Mutating a nanobody against a bacterial four helix bundle protein

The target was a bacterial four helix bundle protein: MMEIKSFEDLEVWKRAKELAVKIYKLTTTFPKDEIFGTTSQIKRAVLSVPANIAEGFGRYHYLDKAKFYLNARGSLFELKSHLLVAADLKFMDETLTKQLTEDIDQIGIKINNLISATRRRASEQ

The starting nanobody, numbered sequentially along its chain, was: QVQLQESGGGLVQAGGSLRLSCAASGSIYSLLNAGWYRQAPGKEREFVATITRDGSTNYADSVKGRFTISRDNAKNTVYLQMNSLKPEDTAVYYCAVLVLLGRSTSALDLYWGQGTQVTVSS

This is the structural model for those sequences.
Amino acid sequence: MMEIKSFEDLEVWKRAKELAVKIYKLTTTFPKDEIFGTTSQIKRAVLSVPANIAEGFGRYHYLDKAKFYLNARGSLFELKSHLLVAADLKFMDETLTKQLTEDIDQIGIKINNLISATRRRASEQ
Amino acid sequence: QVQLQESGGGLVQAGGSLRLSCAASGSIYSLLNAGWYRQAPGKEREFVATITRDGSTNYADSVKGRFTISRDNAKNTVYLQMNSLKPEDTAVYYCAVLVLLGRSTSALDLYWGQGTQVTVSS
């Protein structure tokens, strides 16, 4: 069993960080006139996912932790929405879109598990 | 490992044409989005054109109607046909390709060419 000493040890954080880097590389190929539109919104949402996980990890109280993990999940859903819009705008083809949304969905499962574990800890004496 | 070989740059008079090529080689599962970018001395690198794997294109306003991006997926090669060239088009042109190195998006990465000089004389 791996010992968790930092948010950097959390698999969900590692996966969210990796996604953020891939999304930044992806948006390099988006049209320049989206720099303040779709690109800006995608970058903000994807950075918020690992940031909220890290902040939740740093909170002392489990109810506070859960609030940040819920925010991370919310940002992940926002990201997915923006990517689906980008696909309809033809910034990405169907195959790339499917692969990214599957990766996002897997991260969502991990965030849900983190939320459930955190809520369970909050209810214990 | 992925390598990009750019070619087709050079010196041309205003109103002339050039065709840039960017050939990707190495361990490539799929070549995804690709694009051309340019950097003039003292300026930031700027977007010129992009193309998705299925052929959807986007262009900077300054090049619309003059430049055409295209691709040959069998050769993993991207092209930029530049017509009606202007002195303002003078820059180092870089290709960038988003590459899937395996079946999973965990193997997704962005590669840049070394650049090719385009000089348009008035």

Every structure and outcome here was computed from a predicted interface, not measured.

The first candidate, R103K, was predicted to be tolerated, and the starting design remained the current lead. In the binder's CDR3, Arg103 had made a backbone hydrogen bond to target Gln99, whereas lysine only grazed it, suggesting that the bond mattered little.

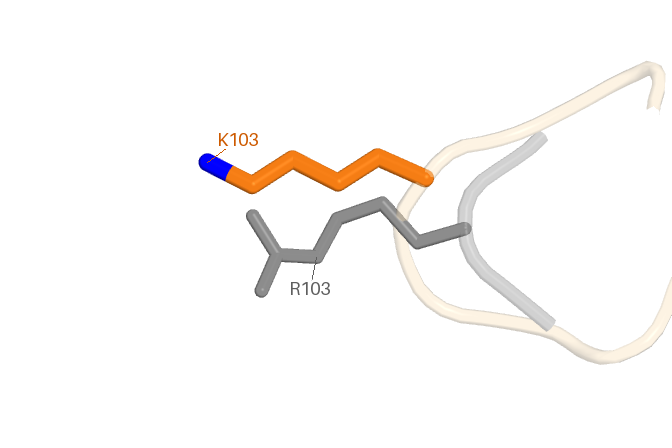
R103K, with the old side chain gray and the new one orange; target residues, blue in other close-ups, are too distant to appear. Throughout, dashed lines are the polar contacts of just the one model drawn; the text counts only contacts that most of the models share.

With L32Y and S56A, predicted binding was stronger, and this became the current lead. In CDR1, Leu32 had rested against target Leu96; tyrosine kept that contact, reached Thr95 and hydrogen-bonded to Gln99. Binder position 56 merely brushed target Lys90 either way, so the tyrosine's broad ring and hydroxyl were the likelier cause, though neither mutation was tested alone.

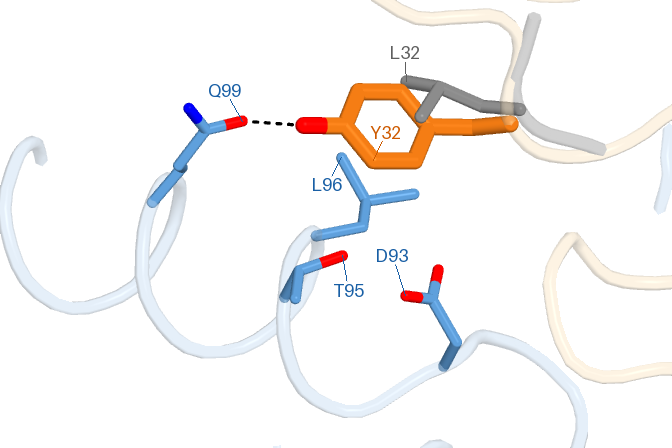
L32Y beside target Asp93, Thr95, Leu96 and Gln99.

L98V, S106D and L110F together ranked far lower. The shorter binder Val98 traded leucine's packing against target Lys25 and Leu26 for Thr29, which binder Phe110 also reached. Binder Asp106 formed salt bridges with target Arg15 and Lys22 but sat near the like-charged Glu18. Disturbed hydrophobic packing may have outweighed the new bridges.

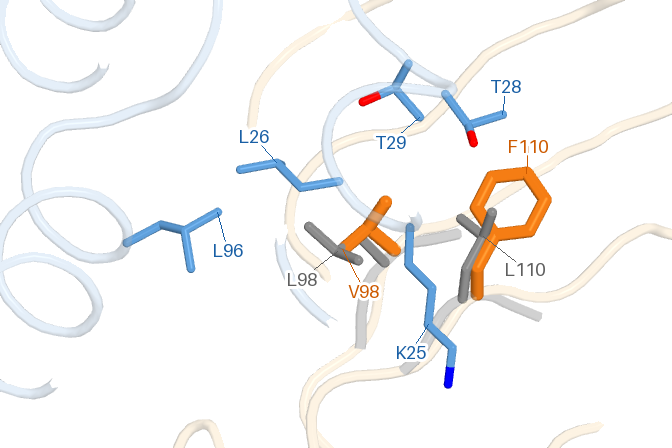
L110F and L98V with target Lys25, Leu26, Thr28, Thr29 and Leu96.

The modelled interaction got weaker with Y32S and N58R. Binder Ser32 hydrogen-bonded to target Asp93 but gave up Thr95, Leu96 and Gln99. In CDR2, Arg58 kept target Pro31, adding Phe91 and a bond to the Leu89 backbone, which apparently did not compensate for the missing ring.

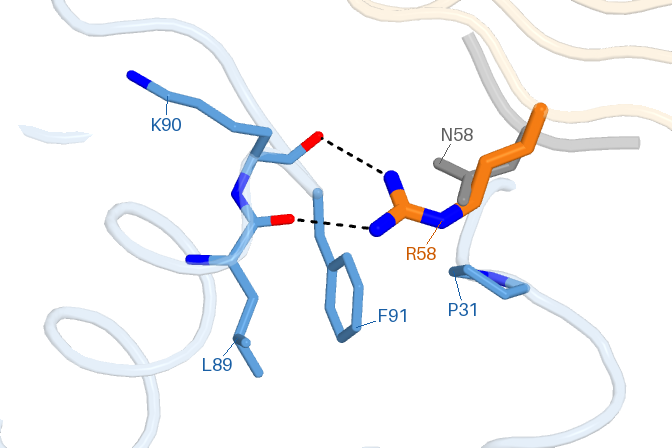
N58R near target Pro31, Leu89, Lys90 and Phe91.

Combining D54H, N58D and L100F was predicted to be very damaging. Binder Asp54 and Asn58 had lain against target Asp93 and Pro31 respectively, while binder Leu100 hardly reached target Gln99. The candidate could not be placed reliably, so no new contacts explained the result.

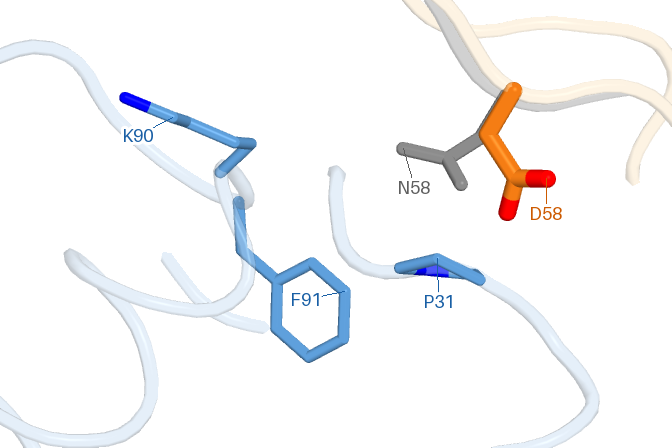
N58D overlaid on the earlier pose, with target Pro31, Lys90 and Phe91.

N33H with L108T ranked far lower, and its binding position was uncertain. Binder Asn33 had hydrogen-bonded to target Thr29 and the Phe91 backbone, a geometry that a histidine ring might not reproduce. Threonine also offered less hydrophobic surface where binder Leu108 had met target Lys22 and Leu96.

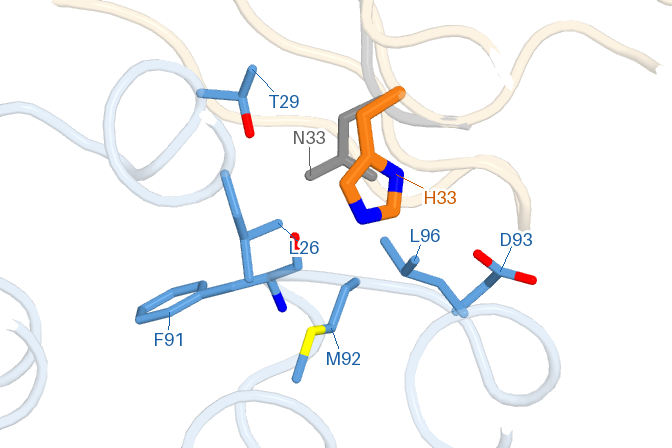
N33H overlaid on the earlier pose, with target residues including Thr29 and Phe91.

For Y32L, R53F and L98F, predicted binding was much weaker. No dependable complex emerged. The mutations removed the tyrosine's bond to target Gln99 and introduced bulky rings where binder Arg53 had touched target Asp93 and binder Leu98 had fitted against target Lys25 and Leu26. Any of these could have contributed.

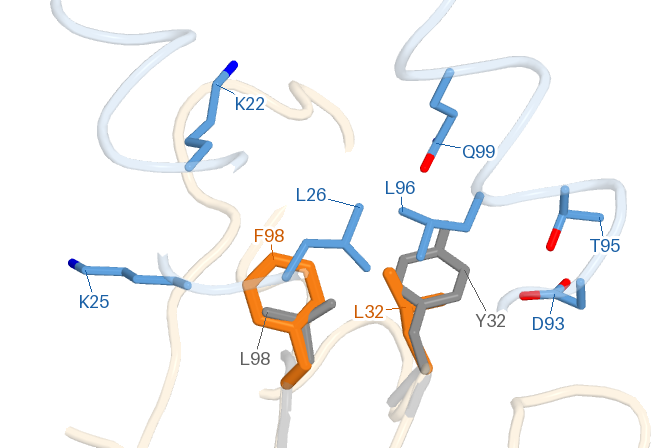
Y32L and L98F overlaid on the earlier pose, with target residues including Lys25, Leu26, Leu96 and Gln99.

The candidate carrying Y32V, T105S and L110A ranked lower. Binder Val32 only skimmed target Asp93 and Leu96. In CDR3, Ser105 kept its side-chain bonds to target Lys22 and Asp103 but lost the backbone bond to Lys22, while Ala110 still met target Lys25 and Thr28. Three smaller side chains probably buried less surface.

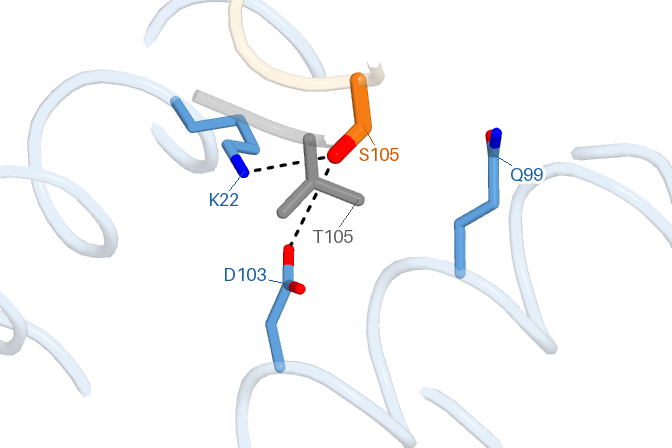
T105S with target Lys22, Gln99 and Asp103.

Pairing Y32V with S106Y was predicted to be damaging. Binder Tyr106 gained a hydrogen bond to target Arg15 and leaned against Arg15 and Glu18, but binder Val32 held only target Leu96. This again suggested that tyrosine's reach from position 32 was hard to replace.

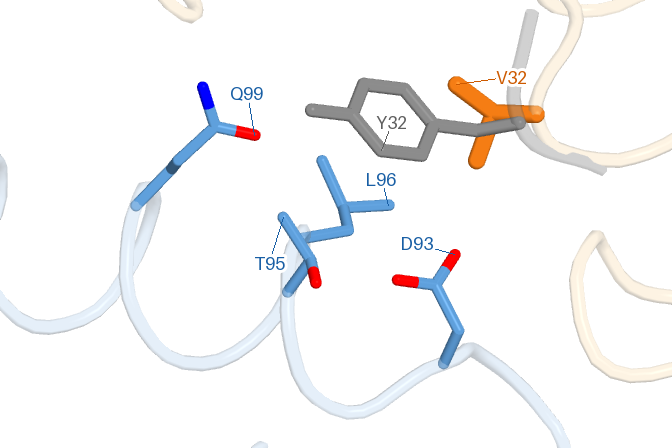
Y32V beside target Asp93, Thr95, Leu96 and Gln99.

A56Y, L100I and L108Q made the modelled interaction far weaker, leaving no trustworthy arrangement to inspect. Binder Ala56 and Leu100 had scarcely met the target, whereas Leu108 had contacted target Lys22 and Leu96. Polar glutamine may have suited that spot poorly, or tyrosine may have crowded target Lys90.

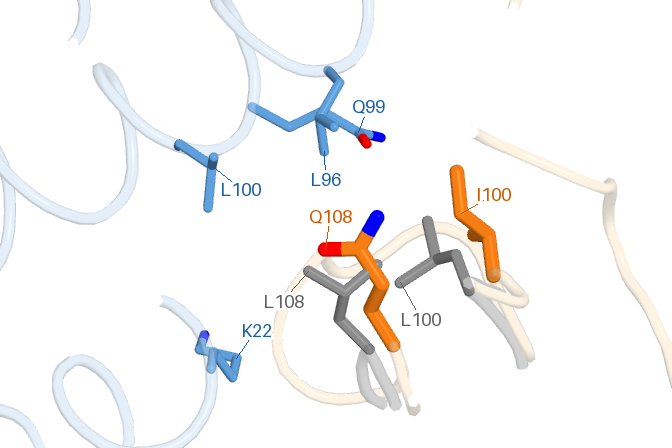
L108Q and L100I overlaid on the earlier pose, with target Lys22, Leu96, Gln99 and Leu100.

T105I alone was predicted to be advantageous and joined the current lead. Binder Thr105 had hydrogen-bonded to target Lys22 and Asp103 and touched Gln99. Isoleucine gave up those bonds and nestled against target Gln99, Leu100 and Asp103. Covering this partly hydrophobic helix face was plausibly worth more than hydrogen bonds that water could also supply.

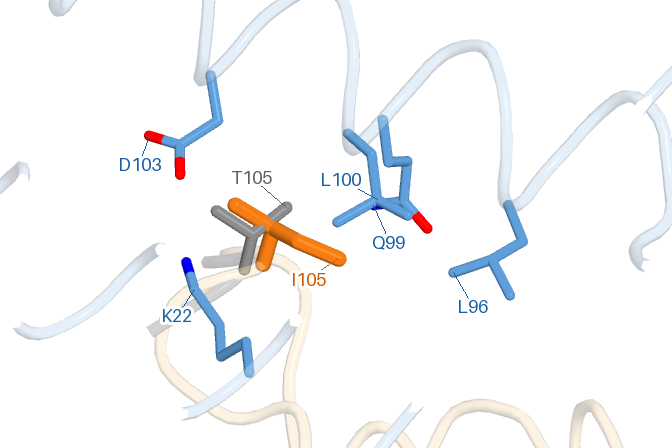
T105I with target Lys22, Leu96, Gln99, Leu100 and Asp103.

Y32T, I105Q and L110D ranked far lower, and the complex could not be modelled with confidence. All three put more polar side chains at packing positions, including a charge where binder Leu110 had lain along target Lys25 and Thr28. Lost hydrophobic contact was a likely reason.

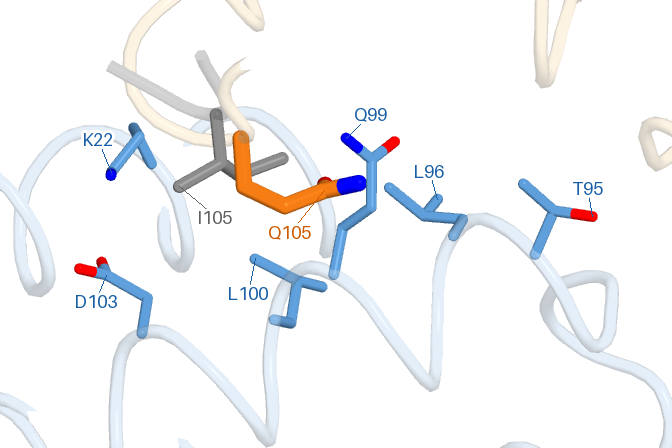
I105Q overlaid on the earlier pose, with target residues including Gln99, Leu100 and Asp103.

D54N left predicted binding about the same and was not adopted here. Both side chains sat against target Asp93, so removing the binder's negative charge beside it seemed to matter little.

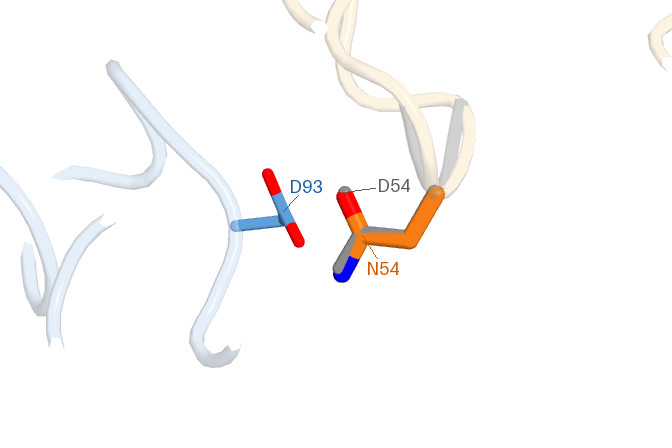
D54N next to target Asp93.

D54N combined with S106D and A107D ranked higher, and all three entered the current lead. Binder Ser106 had only brushed target Lys22; aspartate formed a salt bridge with it, despite the nearby negative charges of target Glu18 and Asp103. Binder Asn54 stayed against target Asp93, and binder position 107 made no lasting contact before or after. Since D54N alone was neutral, the bridge was the simplest explanation, though A107D could have contributed.

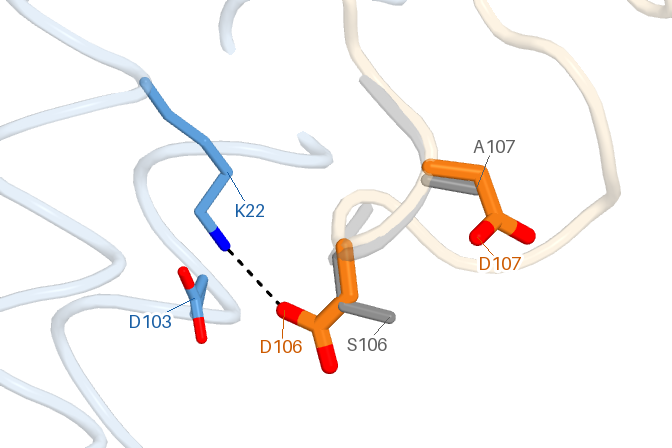
S106D and A107D with target Lys22 and Asp103.

The single mutation R53W was predicted to be strongly damaging. In CDR2, arginine had touched target Asp93; tryptophan added Met92 and a hydrogen bond to the Lys90 backbone. However, the nanobody shifted: its Tyr32 bonded to target Asp93 but lost Thr95 and Gln99, and its Phe47 left target Pro31. Accommodating the large ring apparently cost better contacts elsewhere.

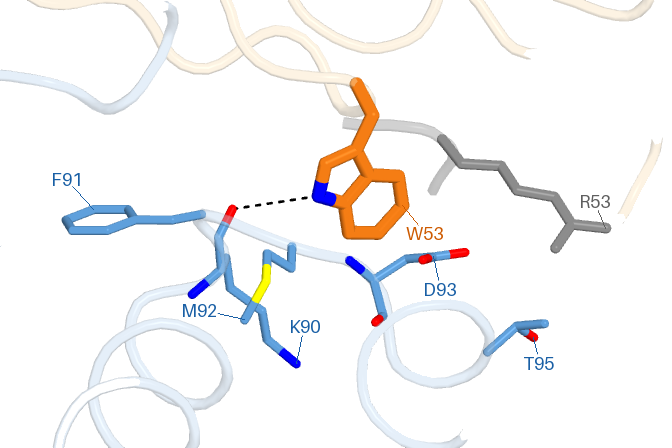
R53W with target Lys90, Phe91, Met92, Asp93 and Thr95.

Predicted binding was much weaker with Y32N, T50R and I105R. Binder Asn32 kept target Asp93 and Leu96 but lost Thr95 and Gln99, and framework position 50 moved from target Thr29 to Pro31. Binder Arg105 abandoned isoleucine's packing and lay near target Arg15, probably adding repulsion to the lost contacts.

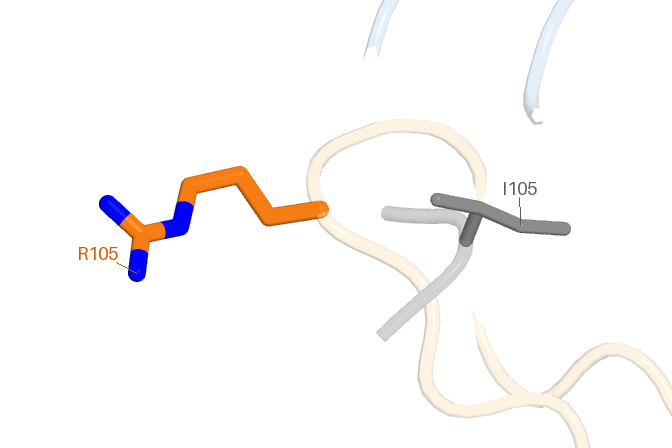
I105R, with the old binder overlaid on the new pose and no target residue close enough to draw.

N33K, L98A and I105T ranked far lower and gave no reliable placement. They replaced the amide that had bonded to target Thr29 and Phe91, trimmed the leucine against target Lys25 and Leu26, and reversed T105I. Their separate costs could not be assigned.

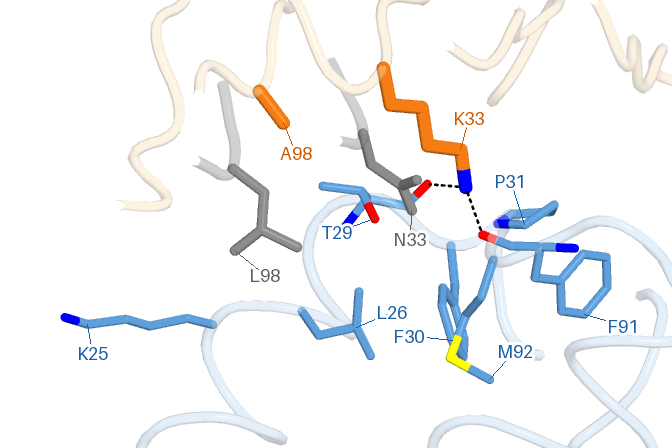
N33K and L98A with target residues including Lys25, Leu26, Thr29 and Phe91.

The best design overall carried L32Y, D54N, S56A, T105I, S106D and A107D. It ranked far higher than the start, with a confidently predicted interface.

Its sequence was: QVQLQESGGGLVQAGGSLRLSCAASGSIYSLYNAGWYRQAPGKEREFVATITRNGATNYADSVKGRFTISRDNAKNTVYLQMNSLKPEDTAVYYCAVLVLLGRSIDDLDLYWGQGTQVTVSS

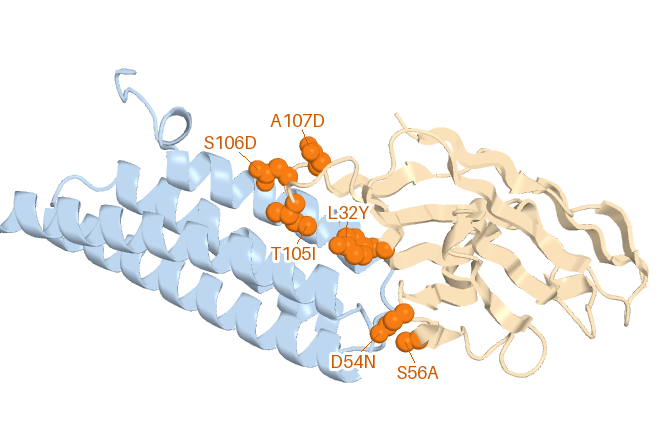
The final complex, with the target pale blue, the binder pale orange and the mutated side chains as orange spheres.

Against this target, the predictions favored a binder with tyrosine at 32, spanning target Asp93, Thr95, Leu96 and Gln99, and hydrophobic isoleucine at 105, against target Gln99, Leu100 and Asp103. They also favored keeping binder Asn33 for its hydrogen bonds to target Thr29 and Phe91, and binder leucines 98, 108 and 110 against the target's leucines and lysine side chains. Among these positions, only 105 was mutated alone.

Acidic binder residues suited the target's lysines, with Asp106 pairing with Lys22 and the unchanged Asp109 with Lys25. Framework Tyr37, Phe47 and Trp112 contacted the target stretch from Thr28 to Lys32, but were never varied. The predictions disfavored tryptophan at binder position 53, as well as combinations that shrank Tyr32, resized Leu98 or made the packing positions polar, even when new contacts appeared elsewhere.